Mutations in an antibody Fv against a DUF4325 domain-containing protein

Target, a DUF4325 domain-containing protein from Pseudomonadota: MDSNRHLISVPKDFSKTPGTRYIKQGPCSGEKFRTSCLIPALEKYDLLIVDLDGTAGYGSSFIDEAFGGLIRREGFNAEDLLRRIKIKSDEEIELIADVKKAFRDARPN

Starting Fv, with heavy (HC) and light (LC) chains each numbered sequentially: VH: QVQLVQSGAEVKKPGASVKVSCKAFGYTFTSYNMHWVRQAPGQGLEWVGWIRTASGYTRYAQKFQGRVTMTRDTSISTAYMELSRLRSDDTAVYYCARPAGKNNRLVLGYWGQGTMVTVSS VL: DIQMTQSPSSVSASVGDRVTIACQASQSISSDLNWYQQRPGKAPQLLIYKASTLQSGVPSRFSGSGSGTDFTLTINSLQPEDFATYYCQQDSRVPLTFGGGTKLEIK

Structure prediction before any mutation:
């Protein structure tokens, strides 16, 4: 099942030190991850796996902007994203629930 | 069998607007983006943008920002492209195109027959 | 944006010939390169995607190769129906961009 998902590795494809919420606050922001990694992959592939392991960790604002921002700013809906994106986070398993909560709580701007 | 059927040819004056339709058959309309591509007479292909048919969200090539509006009506499986403030260099055949598959969303696998838009004084 | 440069702009060839068409990207697009055939008065048709994968129904005399920035379409043993215009297109990034086209004419 998971072999049919396109892999995004945060440390390999983005940053080992994910940062704050917005691009204007730094280069490794949640907004930057969304616009540079998540959106291009969602535009090309049906099913993704996002591997959060191997970084210095994640702030809640990074998670909210990267994933909740797909709904607020990019026109995706929660049910579609829950199907399309699987989170791998063996180092910090609570992040899986945090991403799902970000999808469920976000509303279109 | 996937089929995209476009509205008929249009002749417009400079400054007017045109709205081209693309009706989809043979698949679940909301499962795929709809792309629009144009071709001026004797010229190559130019991507205009796409619409995410499920949500109505759009992405346009920068050249068309502010002049193009893409919409859809999911109840009749139809996508639309409207181009405003027309000028003579907008004369082209306008195609709608659907992705080849769910994991090939940027590969244009199915094309409408094209709609000729002529802009002349 | 990624610019696609296609060469030659036209080629004259005879039935039975082998023709090679080149496409170059302004930056690496991995294997995210598609080829289309357009016959006069018709919509483009997908021939090849992911640089080398033939679309269903495309004759095996068509082949594609390349990765990174340099790609080729090869047509072995040209048939009368192959006289058309061919376009490459990158799908690595939006906006999608096309090469300028190569018109294949009968000699």
């Amino acid at each position: 099942m998971d072999s049919n998902r396109h892999l995004i590795s945060v440390p390999k494809d983005f940053s080992k030190t994910p940062g704050t919420r917005y691009i204007k606050q730094g280069p490794c922001s949640g907004e930057k991850f969304r616009t540079s990694c998540l959106i291009p992959a969602l535009e090309k592939y049906d099913l993704l796996i996002v591997d959060l392991d191997g970084t210095a960790g994640y702030g809640s604002s990074f998670i909210d902007e990267a994933f909740g921002g797909l709904i607020r700013r990019e026109g995706f809906n929660a049910e579609d994203l829950l199907r399309r994106i699987k989170i791998k986070s063996d180092e910090e398993i609570e992040l899986i629930a945090d991403v799902k909560k970000a999808f469920r709580d976000a509303r279109p701007n | 069998q996937v089929q995209l059927v476009q509205s008929g040819a249009e002749v417009k004056k400079p400054g007017a607007s045109v709205k081209v339709s693309c009706k989809a058959f043979g698949y679940t309309f909301t499962s795929y983006n709809m792309h629009w591509v144009r071709q001026a007479p004797g010229q190559g292909l130019e991507w205009v943008g796409w619409i995410r048919t499920a949500s109505g969200y759009t992405r346009y090539a920068q050249k068309f920002q502010g002049r193009v509006t893409m919409t859809r009506d999911t109840s009749i499986s139809t996508a639309y492209m409207e181009l405003s403030r027309l000028r003579s260099d907008d004369t082209a055949v306008y195609y709608c195109a659907r992705p080849a598959g769910k994991n090939n969303r940027l590969v244009l696998g199915y094309w409408g027959q094209g709609t000729m838009v002529t802009v002349s004084s | 944006d990624i610019q696609m440069t296609q060469s030659p702009s036209s080629v004259s060839a005879s039935v039975g010939d082998r023709v090679t068409i080149a496409c170059q990207a302004s930056q690496s697009i991995s294997s995210d390169l598609n080829w289309y055939q357009q016959r006069p008065g018709k919509a483009p048709q997908l021939l090849i995607y992911k640089a080398s994968t033939l679309q269903s129904g495309v004759p095996s005399r068509f082949s594609g190769s390349g990765s990174g920035t340099d790609f080729t379409l090869t047509i072995n043993s040209l048939q009368p129906e192959d006289f058309a215009t061919y376009y490459c297109q990158q799908d690595s990034r939006v906006p999608l961009t096309f090469g300028g086209g190569t018109k294949l004419e009968i000699k």

All structures and binding effects described here are computed predictions, not measurements.

1. As far as binding the target goes, HC Y57R + HC N103Y + LC V94I is predicted to be detrimental. In the starting design, HC Tyr57 hydrogen-bonds to the backbone of target Arg73 and lies against Glu74 and Gly75. HC Asn103 bonds to the backbone of target Asp46, while LC Val94 only grazes target Glu43. The variant cannot be placed reliably, so its contacts are unknown. The starting design remains the current lead.

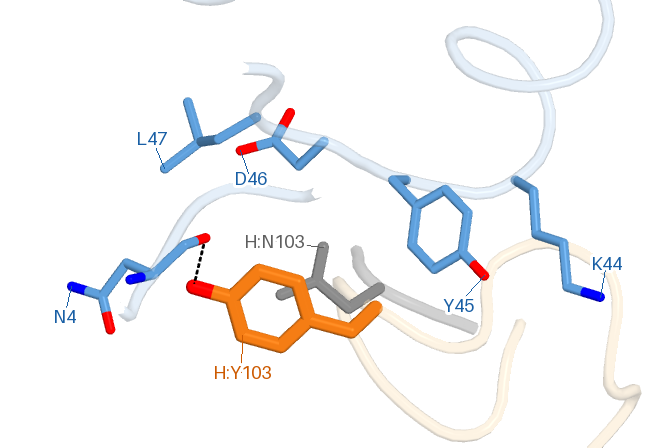
HC N103Y near target Asn4, Tyr45 and Asp46, with the old side chain gray, the new one orange and target residues blue. In every panel, a dashed line is a polar contact in that particular model; some don't hold up in repeat predictions, and the text doesn't count them.

2. The model indicates that HC Y57R + HC N103Y lowers affinity, again without a dependable binding mode. The LC mutation is therefore not needed for the loss. Disturbing the backbone bonds to target Arg73 and Asp46 may be responsible.

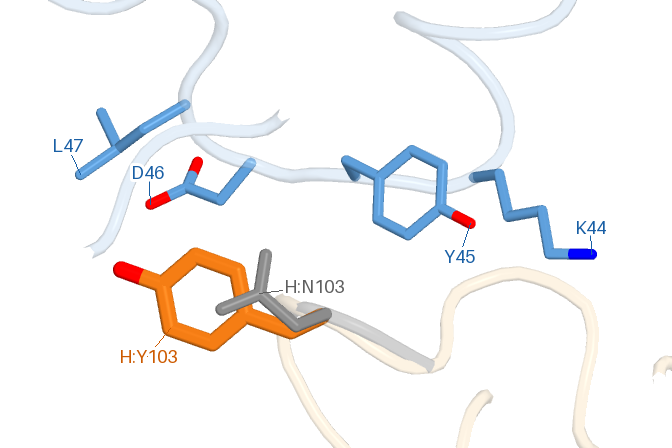
HC N103Y, overlaid on the earlier pose, near target Tyr45 and Asp46.

3. The computed effect of HC R105Y + LC V94T on binding is negative. HC Arg105 forms a salt bridge with target Asp46 and a backbone-to-backbone hydrogen bond with target Lys44, although it sits near the like-charged target Arg83 and Arg84. Tyrosine cannot keep the salt bridge, but the new geometry is unresolved.

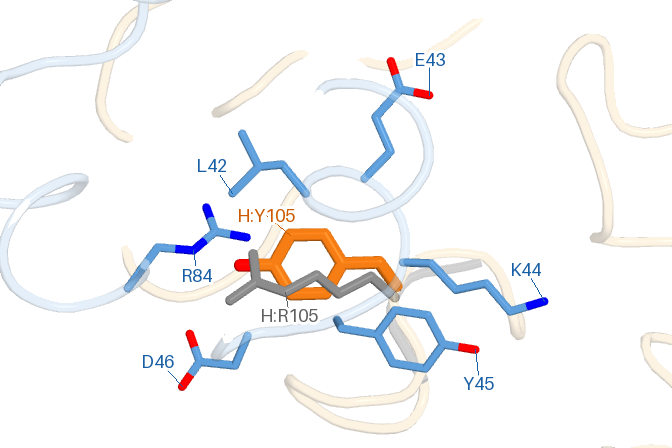
HC R105Y, overlaid on the earlier pose, near target Lys44, Asp46 and Arg84.

4. Swapped into the current lead, HC N103K + HC R105N is expected to impair binding. The pair moves a positive charge along CDR-H3, replacing two residues that engage target Asp46. No clear pose emerges, and the lysine apparently does not compensate for what is removed.

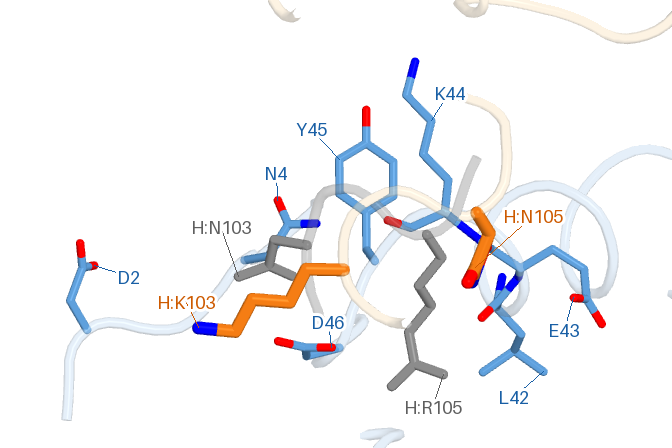
HC N103K + HC R105N near target Asn4, Lys44 and Asp46.

5. Against the current lead, the HC R105H variant loses on predicted affinity. Histidine is shorter and mostly neutral, so in this setting losing the salt bridge to target Asp46 may outweigh any relief from the target's arginines. Its own contacts remain uncertain.

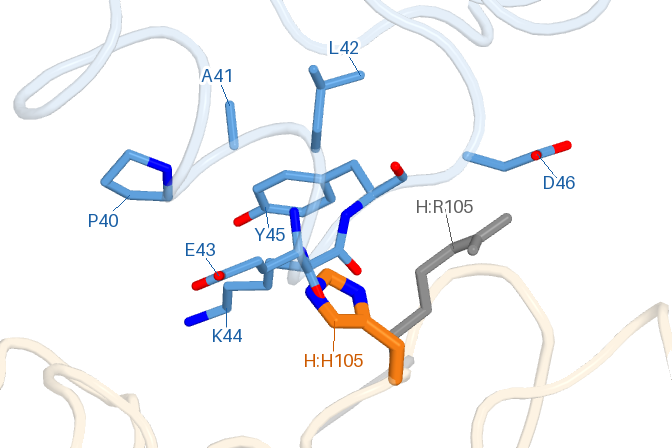
HC R105H, overlaid on the earlier pose, near target Lys44, Tyr45 and Asp46.

6. For binding to the target, HC K102Y + LC D32Y + LC D91S is modelled as detrimental. HC Lys102 rests on target Asp46 and bonds to its backbone, and both LC aspartates form salt bridges with target Lys44. Removing both acids is a plausible cause, though the variant gives no trustworthy structure and the mutations are not separated.

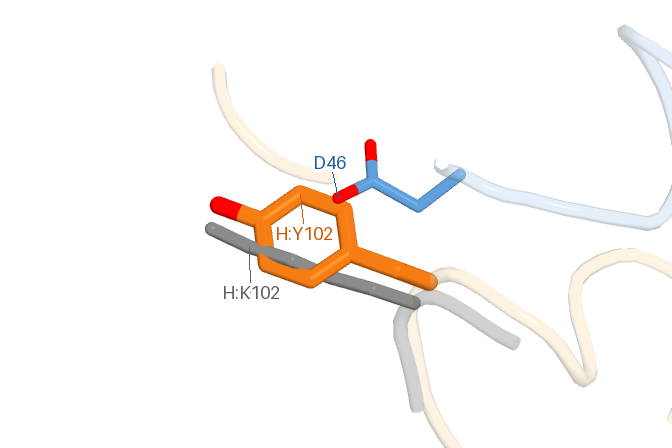
HC K102Y, overlaid on the earlier pose, near target Asp46.

7. As far as predicted binding goes, HC Y57R + HC N103Y + HC R105H is beneficial. The pose shifts. HC Arg57 bonds to the backbone of target Glu74, where tyrosine used Arg73, and leans on Phe76. HC Tyr103 packs against target Asn4 and Tyr45 and pairs its backbone with that of Asp46. HC His105 keeps the backbone bond to target Lys44, lies along Lys44 to Asp46 and bonds to the Asp46 backbone, without the earlier salt bridge or charge conflict.

Elsewhere, HC Asn104 meets target Lys44 and LC Val94 meets target Glu43. HC Lys102 releases target Asp46, and HC Arg52 leaves target Phe76 and approaches Arg84. The same mutations are unfavorable when split between designs 2 and 5, which suggests that they depend on each other to support the shifted pose. This becomes the current lead.

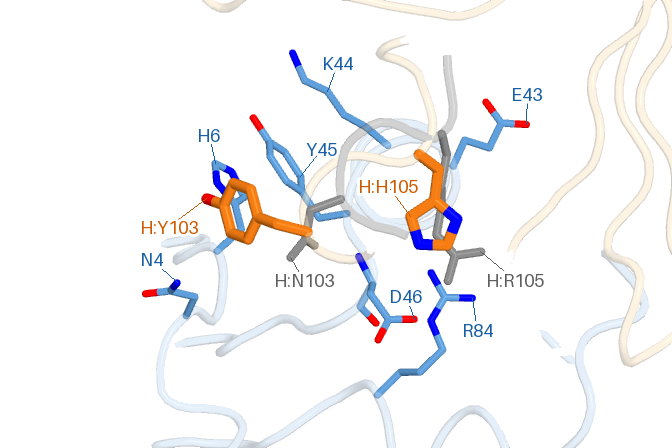
HC N103Y + HC R105H near target Asn4, Lys44, Tyr45 and Asp46.

8. In this binder, HC R52G + LC D32N raises computed affinity. Glycine makes no stable contact but removes the positive charge beside target Arg84. In CDR-L1, Asn32 holds target Lys44 by a hydrogen bond instead of a salt bridge. HC His105 gains a hydrogen bond to target Asp46, while HC Lys102 nears the like-charged target Arg83. Less repulsion at HC position 52 could explain the gain, but neither mutation is tested alone. Both are carried forward.

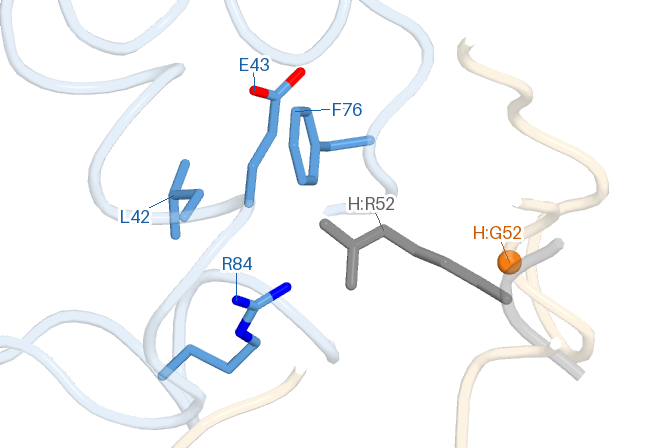
HC R52G near target Glu43, Phe76 and Arg84.

9. The predicted effect of HC R57K on binding is strongly negative. Lysine keeps the charge, yet no reliable pose results. Arginine's flat, branched guanidinium group probably serves better for bonding to the backbone of target Glu74 while the side chain rests on Phe76.

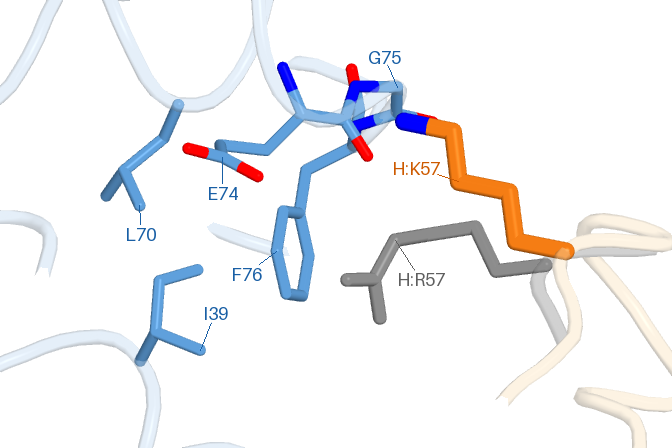
HC R57K, overlaid on the earlier pose, near target Glu74 and Phe76.

10. Introduced into the current lead, HC Y103R is expected to impair binding severely. The new contacts cannot be assigned, but a flexible, charged side chain is probably a poor substitute for the ring lying against target Asn4 and Tyr45.

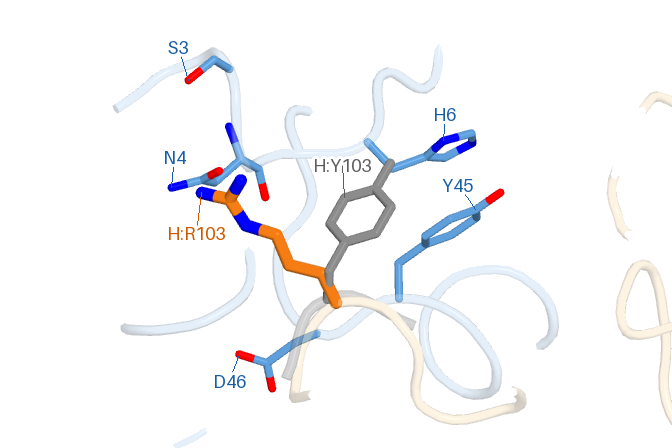
HC Y103R, overlaid on the earlier pose, near target Asn4, Tyr45 and Asp46.

11. Against the current lead, the HC L106R + LC S92W variant loses heavily on modelled affinity. HC Leu106 packs against target Lys44, which LC Ser92 just brushes. Arginine could repel that lysine and tryptophan could crowd it, though the structure is too uncertain to tell.

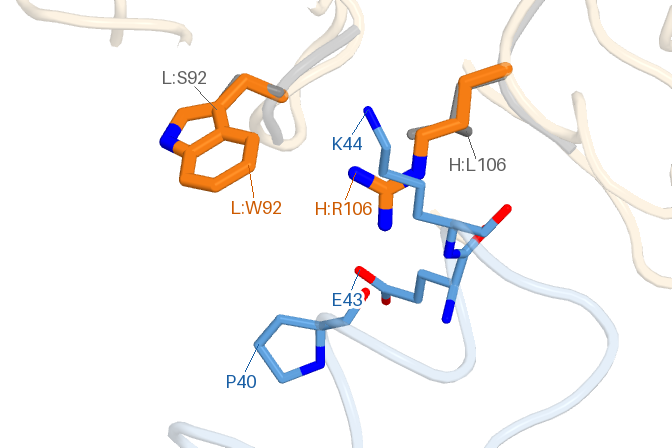
HC L106R + LC S92W, overlaid on the earlier pose, near target Pro40, Glu43 and Lys44.

12. For binding to the target, HC R59H + HC K102D + LC N32T is predicted to be highly detrimental. Aspartate might suit the nearby target Arg83 but could repel Asp46. The other mutations put at risk the HC Arg59 salt bridge to target Glu43 and the LC Asn32 hydrogen bond to target Lys44. With three changes and no settled pose, the cause stays open.

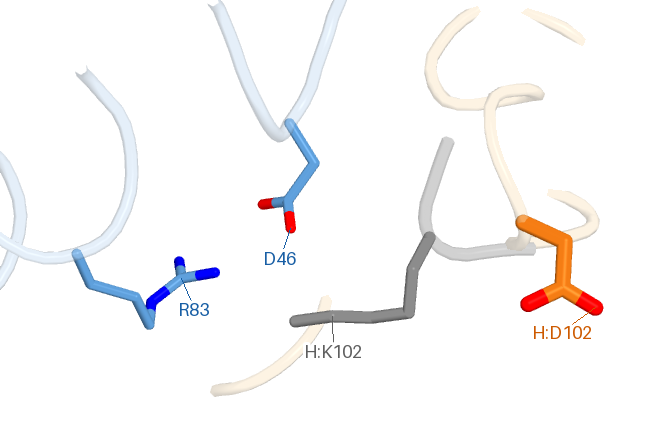
HC K102D, overlaid on the earlier pose, near target Asp46 and Arg83.

13. As far as computed binding goes, HC G52P is beneficial. Neither residue steadily touches the target, but HC Arg57 gains a salt bridge to target Glu43, and HC His105 gains a bond to that glutamate's backbone. Proline restricts the backbone and may act indirectly by shaping CDR-H2. This design becomes the current lead.

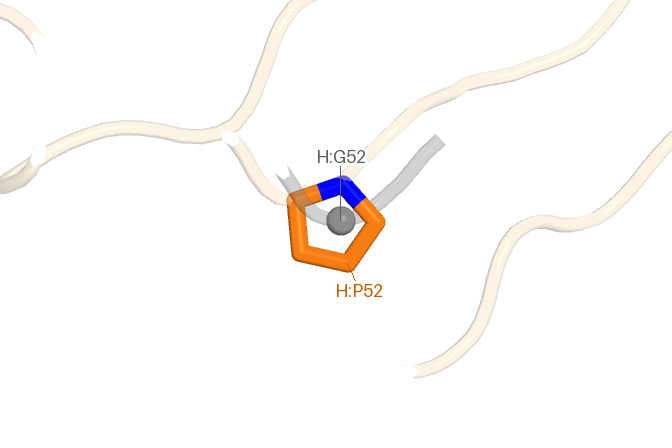
HC G52P, with no target residue close enough to be drawn.

14. The modelled effect of HC Y103S + HC N104T on binding is strongly negative. Serine is probably too small to replace the ring against target Asn4 and Tyr45, and branched threonine may disturb the contact between HC Asn104 and target Lys44. No dependable pose is available to check either idea.

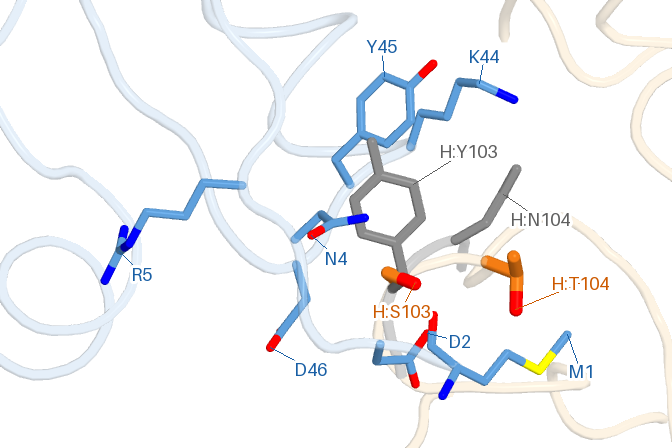
HC Y103S + HC N104T, overlaid on the earlier pose, near target Asn4, Lys44 and Tyr45.

15. Swapped into the current lead, HC Y103H + LC N32K sharply impairs predicted binding and leaves the binding mode undefined. Histidine offers target Asn4 and Tyr45 a smaller ring, while lysine replaces a hydrogen-bond partner of target Lys44 with a like charge. Either could contribute.

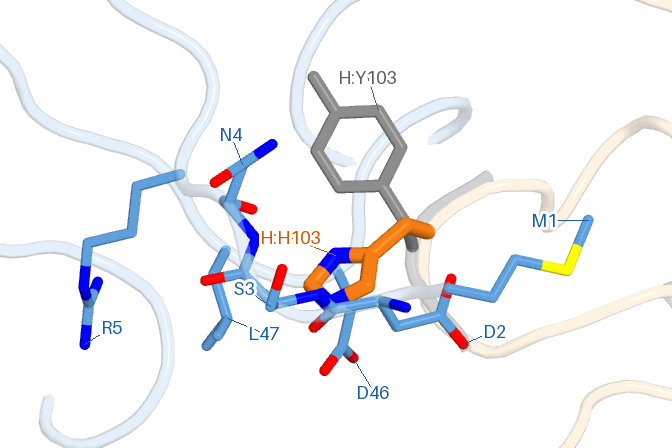
HC Y103H, overlaid on the earlier pose, near target Asn4 and Asp46.

16. Against the current lead, the HC Y103L variant loses on computed affinity. Leucine retains the contact with target Asn4 and the backbone bond to Asp46 but no longer packs against Tyr45. A salt bridge that HC Lys102 makes with target Asp46 in the current lead also disappears. The loss is milder than with arginine, suggesting that a hydrophobic side chain partly replaces the ring.

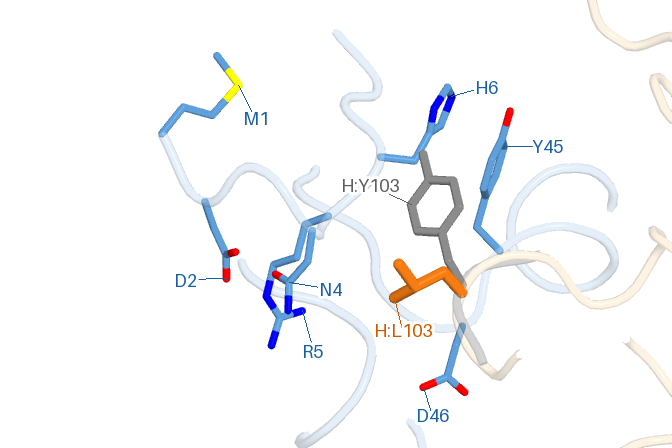
HC Y103L near target Asn4, Tyr45 and Asp46.

17. For binding to the target, HC A100G + HC H105N is expected to be highly detrimental. HC Asn105 keeps its hold on target Lys44 and hydrogen-bonds to Asn4 and Asp46, but lacks histidine's packing against Tyr45 and Asp46 and its bond to the Glu43 backbone. The pose shifts, and although HC Asn104 reaches target Tyr45, the salt bridges from HC Arg57 to target Glu43 and from HC Lys102 to target Asp46 are lost. HC position 100 has no lasting contact either way, but glycine could loosen the loop.

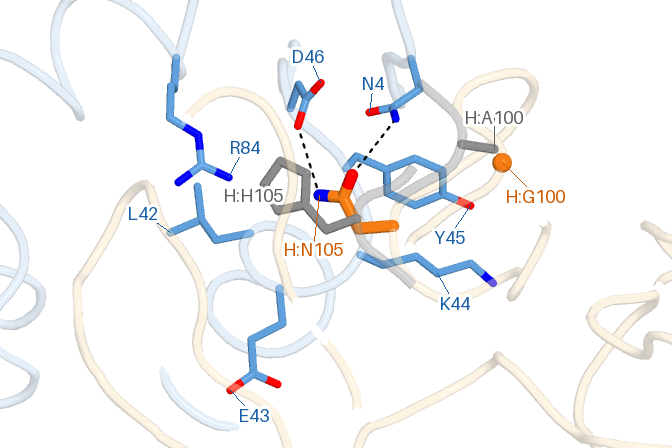
HC A100G + HC H105N near target Asn4, Lys44, Tyr45 and Asp46.

18. As far as predicted binding goes, LC Y49T is roughly neutral. Neither side chain at this framework position makes a stable target contact, which fits the outcome. The mutation is not retained.

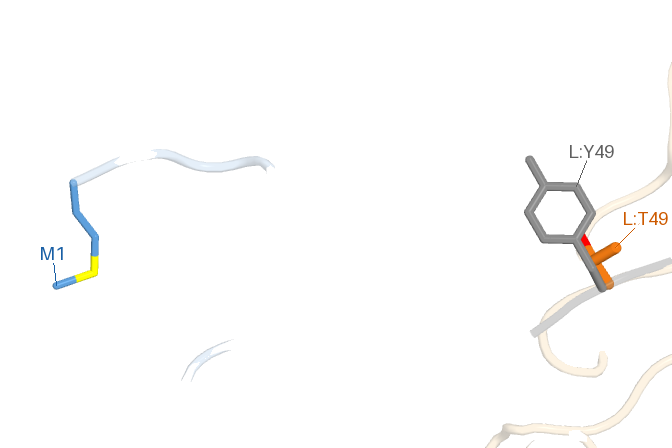
LC Y49T near target Met1.

The best design overall is design 13, which carries HC R52P + HC Y57R + HC N103Y + HC R105H + LC D32N. It is predicted to bind far better than the starting Fv, with moderate confidence in the modelled interface.

Final sequence: VH: QVQLVQSGAEVKKPGASVKVSCKAFGYTFTSYNMHWVRQAPGQGLEWVGWIPTASGRTRYAQKFQGRVTMTRDTSISTAYMELSRLRSDDTAVYYCARPAGKYNHLVLGYWGQGTMVTVSS VL: DIQMTQSPSSVSASVGDRVTIACQASQSISSNLNWYQQRPGKAPQLLIYKASTLQSGVPSRFSGSGSGTDFTLTINSLQPEDFATYYCQQDSRVPLTFGGGTKLEIK

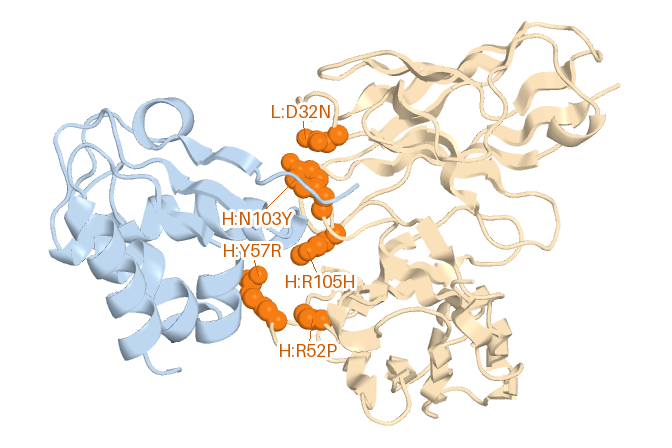
The final complex, with the target pale blue, the binder pale orange and side chains that differ from the start as orange spheres.

The predictions favor a binder that surrounds target Glu43 to Asp46. Target Glu43 takes salt bridges from HC Arg57 and Arg59 and packing from HC Trp50 and LC Val94, with HC Arg57 also engaging target Glu74 and Phe76. Target Lys44 suits acidic or neutral polar partners, LC Asp91 and Asn32, flanked by HC Asn104 and Leu106. Target Tyr45 and Asp46 favor the rings and hydrogen bonds of HC Tyr103 and His105, introduced together with HC Arg57, while HC Lys102 adds a salt bridge to target Asp46. Proline is the preferred residue tested at HC position 52, despite making no steady contact.

The predictions disfavor lysine at HC position 57 and arginine or leucine in place of HC Tyr103. Combined mutations also argue, less directly, against stripping target Lys44 of its partners, placing positive charge beside it, or replacing HC His105 with asparagine.